Biochemist: A tryptophan on a loop marks this site on bacterial serine acetyltransferase, our target for an 83-residue minibinder.

The target sequence is MGFLALIKEDFITHERDLFSQGFWALVVQRFGNWRMGIANRWLRMPFSLLYKVLEKLVEWLCGISLKYTVVVGRRVRIWHHGGMVLGALVIGDDVHIRQNTTFGVKHRGDPRWLKPVIGSRCDIGAGAVIVGGIEVGDDSFIGANAVLAQSVPANSVVLAVKPQITVKSQ

The starting binder is QSLKEWFDFDFVYDNPDGYDATEEDNNEGLVRLARVLKRNAKKNGISEKELRKAVDKLKRRNIRYYGLDKKEADELTEEVLAE

Structural biologist: Structures and outcomes alike come from computational prediction, with no lab measurement behind them. Each design is compared with the parent sequence, the best binder up to that point.

Biochemist: Binder Val12, in a loop, rests against target Tyr51 and Tyr68. Should I expect Val12Leu to leave binding intact, or change it?

Structural biologist: Expect a change for the better, making this the parent sequence. Leu12 has no steady partner, but the binder shifts, bringing its Pro16 onto target Tyr68 and Thr69 and its Leu33 onto target Val71. The new seating probably outweighs the contacts lost by binder Asp8 and Asp10.

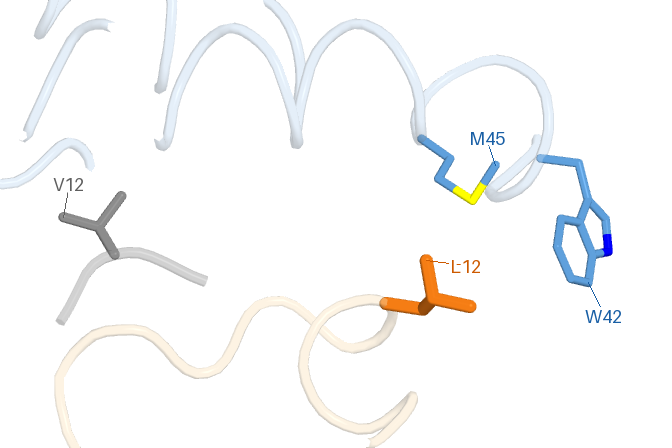
Val12Leu near target Trp42 and Met45, with the old binder overlaid on the new pose, the old side chain gray, the new one orange and target residues blue. The close-ups each come from a single predicted structure, whose polar contacts are dashed; the discussion ignores those that don't recur across predictions.

Biochemist: Binder Arg32, on the first helix, touches target Leu89 and hydrogen-bonds to the target backbone at Trp113, Lys115, Gly133 and Ile134. Does Arg32Lys, with Leu12Ile at the unpartnered loop position, gain or lose affinity?

Structural biologist: It loses much of its predicted affinity, and no reliable pose emerges. Lysine keeps the charge but probably cannot reproduce arginine's spread of hydrogen bonds, though Leu12Ile may contribute.

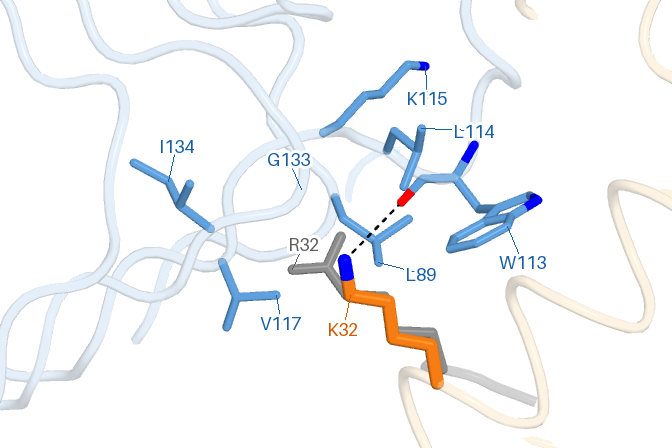
Arg32Lys among target Leu89, Trp113, Lys115, Gly133 and Ile134.

Biochemist: On the second helix, binder Arg61 hydrogen-bonds to target Asn33 and lies against Met36 and Gly37. Might Arg61Met bind more poorly?

Structural biologist: Yes, far poorer binding is expected, with no dependable placement. Losing the hydrogen bond may be costly when nothing compensates.

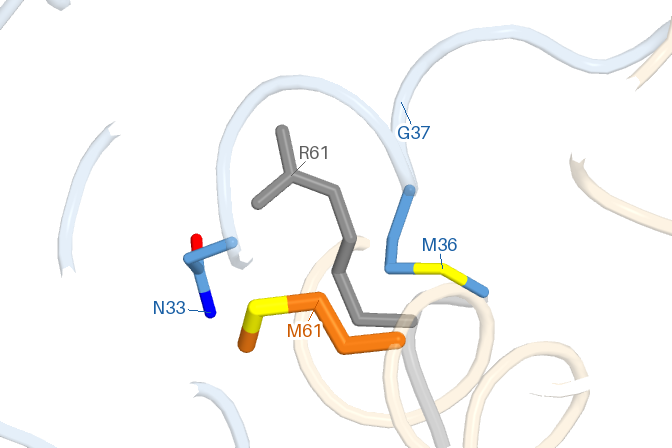
Arg61Met, overlaid on the parent pose, beside target Asn33, Met36 and Gly37.

Biochemist: Binder Arg64 bonds to the backbone of target Met36 and touches Gly37 and Ala39, near the target's like-charged Arg44. Good or bad for binding: Arg64Leu, with Arg32Phe replacing the other backbone-binding arginine?

Structural biologist: Very bad, by prediction, and the binder's position becomes uncertain. Neither new side chain can donate hydrogen bonds, a plausible cause, but their effects cannot be separated.

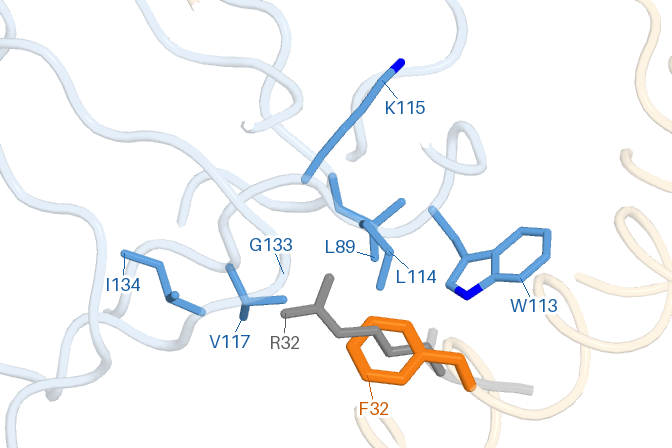
Arg32Phe among target Leu89, Trp113, Lys115, Gly133 and Ile134.

Biochemist: Binder loop residue Asp17 hydrogen-bonds to target Thr69, touches Arg112 and forms a salt bridge with Lys115. The binder's first helix sets Asp25 against target Pro111. How would you classify Asp17His with Asp25Phe?

Structural biologist: As strongly affinity-reducing in the prediction, which finds no convincing pose. Removing acids beside a positively charged target loop may be the reason.

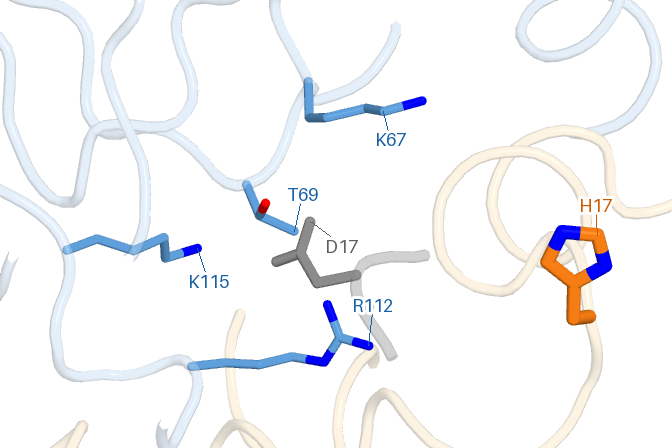
Asp17His, overlaid on the parent pose, near target Lys67, Thr69, Arg112 and Lys115.

Biochemist: In the binder's loop, Asp14 pairs with target Arg44, and Ala21 grazes target Arg112. True or false: Asp14Glu with Ala21Leu would boost affinity.

Structural biologist: False; predicted affinity goes down. Glu14 keeps the salt bridge and Leu21 leans on target Arg112, but binder Leu33 leaves target Val71. The larger side chains may disturb the helix's seating.

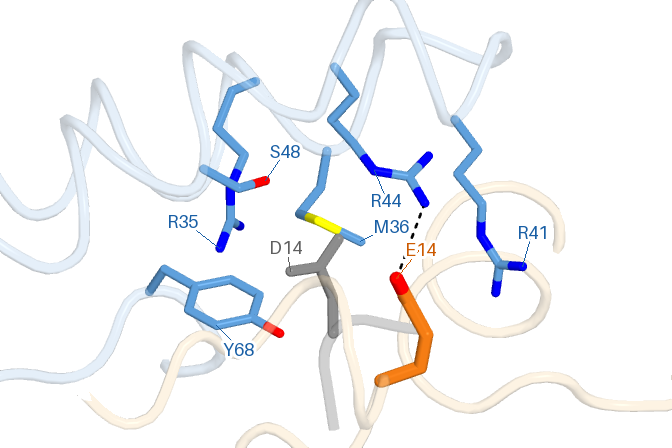
Asp14Glu near target Arg35, Arg41 and Arg44.

Biochemist: Binder Pro16 sits against target Tyr68 and Thr69. Should I expect Pro16Tyr to leave binding intact?

Structural biologist: Expect a large change for the worse, with no settled arrangement. Tyrosine may fit poorly where proline's compact ring shapes the loop.

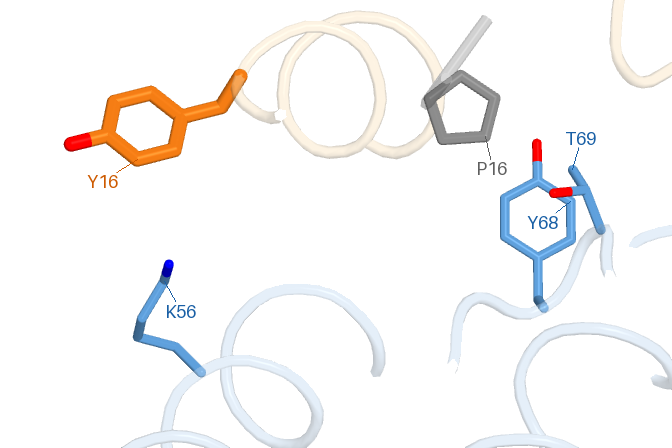
Pro16Tyr, overlaid on the parent pose, beside target Lys56, Tyr68 and Thr69.

Biochemist: Does Asp25Met alone, at the contact with target Pro111, gain or lose affinity?

Structural biologist: It is predicted to lose a great deal, and cannot be placed reliably. A short, acidic side chain may suit the neighbourhood of target Arg112 better than a long, nonpolar one.

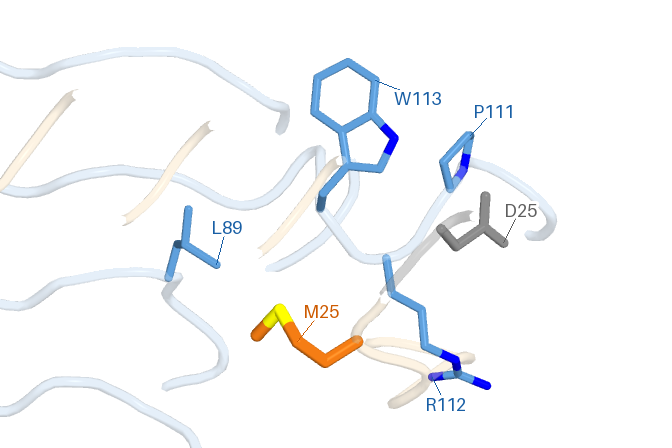
Asp25Met, overlaid on the parent pose, near target Leu89, Pro111, Arg112 and Trp113.

Biochemist: Lys4Glu changes a loop residue with no lasting target contact, and Pro16Gly removes the ring facing target Tyr68 and Thr69. Might the pair bind more poorly?

Structural biologist: Yes, much poorer binding is expected, without a clear pose. Together with the tyrosine result, this suggests proline's shape and rigidity matter, although Lys4Glu could share the blame.

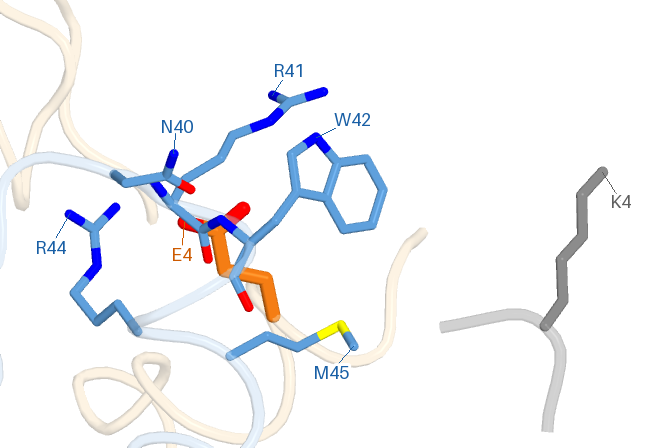
Lys4Glu, overlaid on the parent pose, near target Arg41, Trp42 and Arg44.

Biochemist: Good or bad for binding: Asp25His, again facing target Pro111?

Structural biologist: Bad, by a wide predicted margin, with no trustworthy pose. Polarity alone seems insufficient, since histidine, like methionine and phenylalanine, is larger than aspartate and lacks its negative charge.

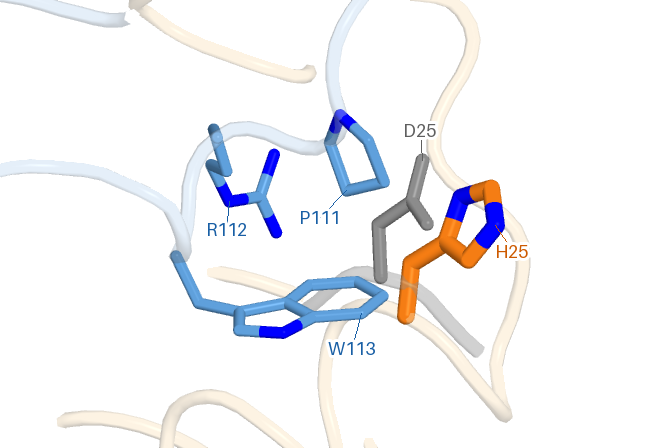
Asp25His beside target Pro111, Arg112 and Trp113.

Biochemist: Binder Glu28, on the first helix, lies against target Trp113, while binder Arg61 still bonds to target Asn33. How would you classify Glu28Lys with Arg61Asn?

Structural biologist: As affinity-enhancing in the prediction, so both enter the parent sequence. Lys28 stays on the tryptophan. Asn61 bonds to the side chain and backbone of target Asn33, and binder Asn62 gains hydrogen bonds to target Asn33 and the Thr69 backbone. That network may explain the gain, but neither substitution is tested alone.

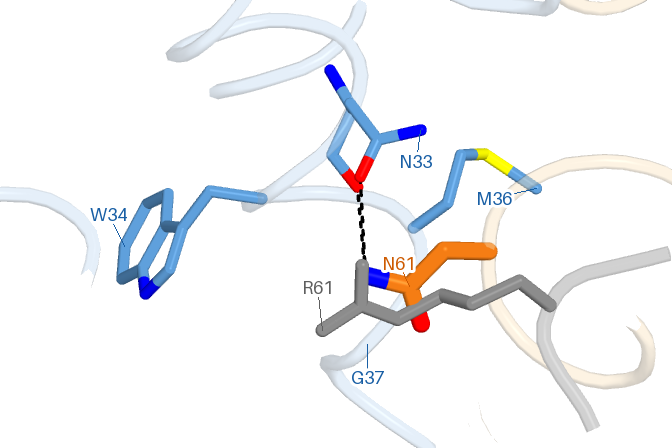
Arg61Asn beside target Asn33, Trp34, Met36 and Gly37.

Biochemist: True or false: Asn61Met, replacing that partner of target Asn33, would boost affinity.

Structural biologist: False; computed affinity falls. Met61 touches target Met36 and Gly37, but the hydrogen bonds from binder positions 61 and 62 disappear. A restored bond from binder Tyr65 to target Asn33 apparently does not make up for them.

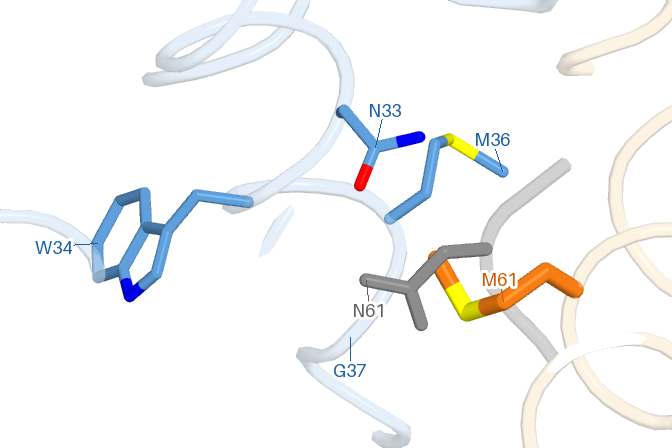
Asn61Met beside target Asn33, Trp34, Met36 and Gly37.

Biochemist: Arg32Gly removes the side chain that reaches the target backbone around Trp113 and Gly133. Should I expect binding to stay intact, or change?

Structural biologist: Expect it to change greatly for the worse, leaving no credible pose. This substitution isolates Arg32 and, with the lysine and phenylalanine designs, suggests that its guanidinium group anchors the helix.

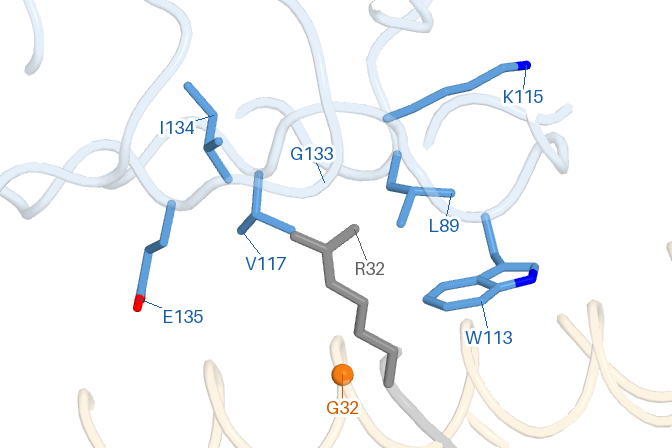
Arg32Gly among target Leu89, Trp113, Lys115, Gly133 and Ile134.

Biochemist: Binder Asp17 now forms salt bridges with target Arg112 and Lys115, and binder Tyr66, on the second helix, hydrogen-bonds to that arginine. Does Asp17Tyr with Tyr66Trp gain or lose affinity?

Structural biologist: It loses heavily in the prediction. Tyr17 meets target Trp113, but the salt bridges vanish and Trp66 finds no stable partner. Aromatic bulk seems a poor exchange for those polar contacts, whichever substitution matters more.

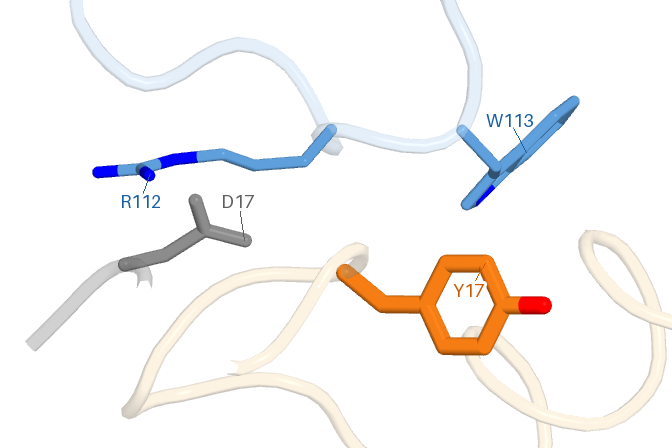
Asp17Tyr near target Arg112 and Trp113, with the old binder overlaid on the new pose.

Biochemist: Binder loop residue Phe9 touches target Met45, and binder Lys28 rests on target Trp113. Might Phe9Gln with Lys28Arg bind more poorly?

Structural biologist: Yes, poorer binding is expected. Arg28 keeps the tryptophan contact, while Gln9 disengages and binder Phe11 takes over at target Met45. Binder Asn61 and Asn62 lose their bonds to target Asn33, which may account for the decline.

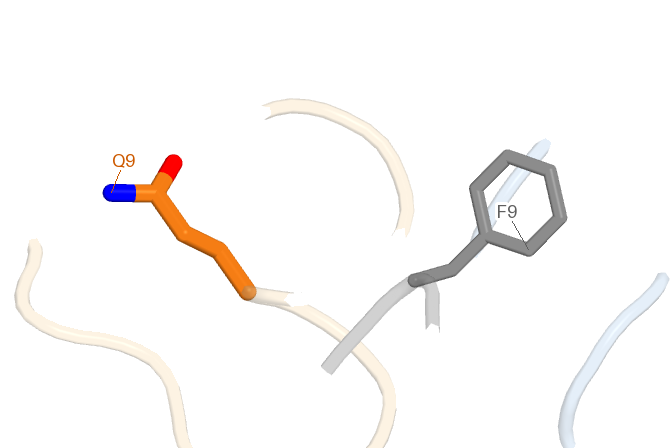
Phe9Gln, with the old binder overlaid on the new pose and no target residue close enough to draw.

Biochemist: In the parent sequence, Asn61 bonds to target Asn33, and Tyr65, a helical turn away, only brushes target Met36, Tyr68 and Arg112. Good or bad: Asn61Met with Tyr65Ala?

Structural biologist: Good, according to the prediction, and both are carried forward. Met61 now nestles against target Met36, Tyr68 and Thr69, and Ala65 meets Tyr68. Binder Asp25 gains a hydrogen bond to target Trp113, as do binder Asn26 and Asn62 to target Arg112. Since Asn61Met alone is unfavorable, removing the tyrosine ring probably makes room for methionine to pack differently.

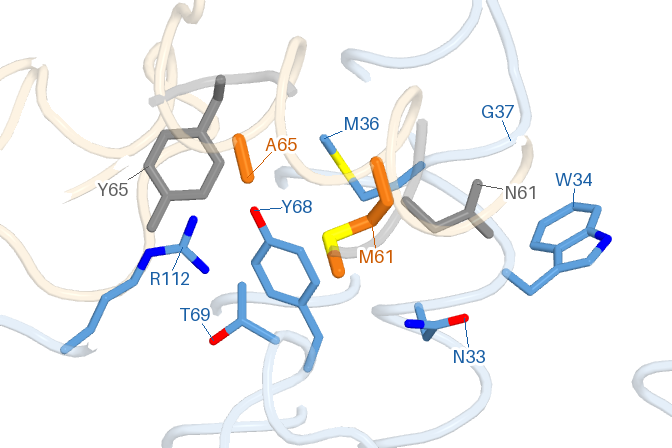
Asn61Met and Tyr65Ala near target Asn33, Met36, Tyr68, Thr69 and Arg112.

Biochemist: Binder Gly29, on the first helix, makes only glancing contact with target Arg112 and Trp113. How would you classify Gly29Met?

Structural biologist: As affinity-reducing, by prediction. Met29 reaches both residues and target Leu89, but binder Asp25 and Asn26 lose their new hydrogen bonds, and binder Leu33 leaves target Val71. The added bulk probably props the helix away.

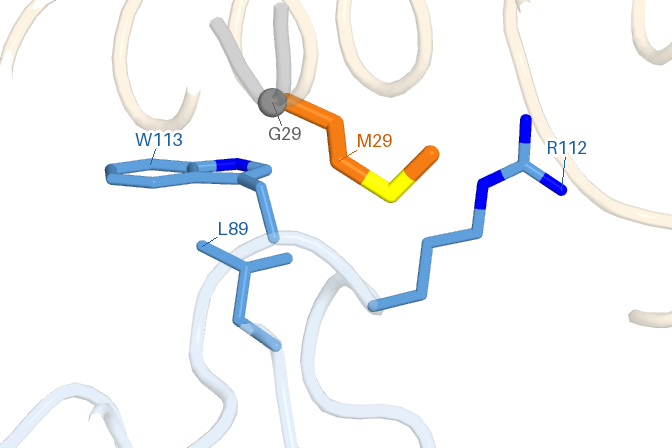
Gly29Met beside target Leu89, Arg112 and Trp113.

Biochemist: Which design ranks best overall?

Structural biologist: The one that differs from the start by Val12Leu, Glu28Lys, Arg61Met and Tyr65Ala. Its predicted binding is far better, and its interface is modelled with confidence.

Its sequence is QSLKEWFDFDFLYDNPDGYDATEEDNNKGLVRLARVLKRNAKKNGISEKELRKAVDKLKRMNIRAYGLDKKEADELTEEVLAE

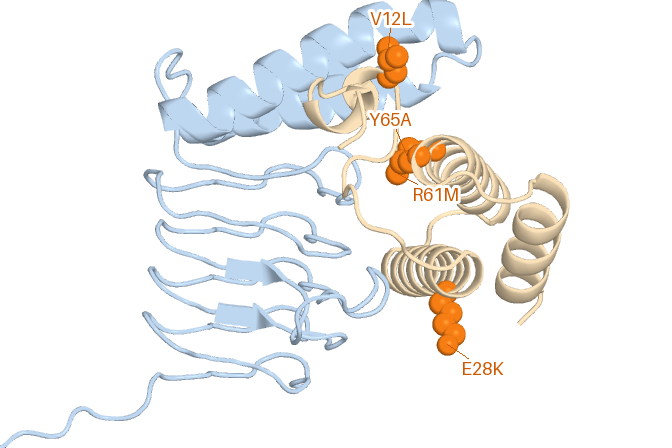
The whole final complex, with the target pale blue, the binder pale orange and side chains that differ from the start as orange spheres.

Biochemist: What does this target want from a binder?

Structural biologist: On the binder's first helix, the predictions favor arginine at 32 to bond with the target's loop backbone, a short acid at 25 beside target Pro111 and Trp113, and glycine at 29. Binder Leu33 and Val36 cover a nonpolar target patch of Val71, Leu89, Val90 and Val117, while binder Arg39 and Lys43 pair with target Glu135 and Asp138, though no substitution tests these positions.

In the binder's loop, they favor leucine at 12, proline at 16 against target Tyr68 and Thr69, and probably an acid at 17 facing target Lys115. On the second helix, position 61 does well as asparagine bonding to target Asn33, and better as methionine when alanine occupies 65.

They argue against replacing binder Arg32 or Pro16, trading the acids near the target's basic loop for bulky groups, enlarging position 29, or putting methionine at 61 while tyrosine remains at 65.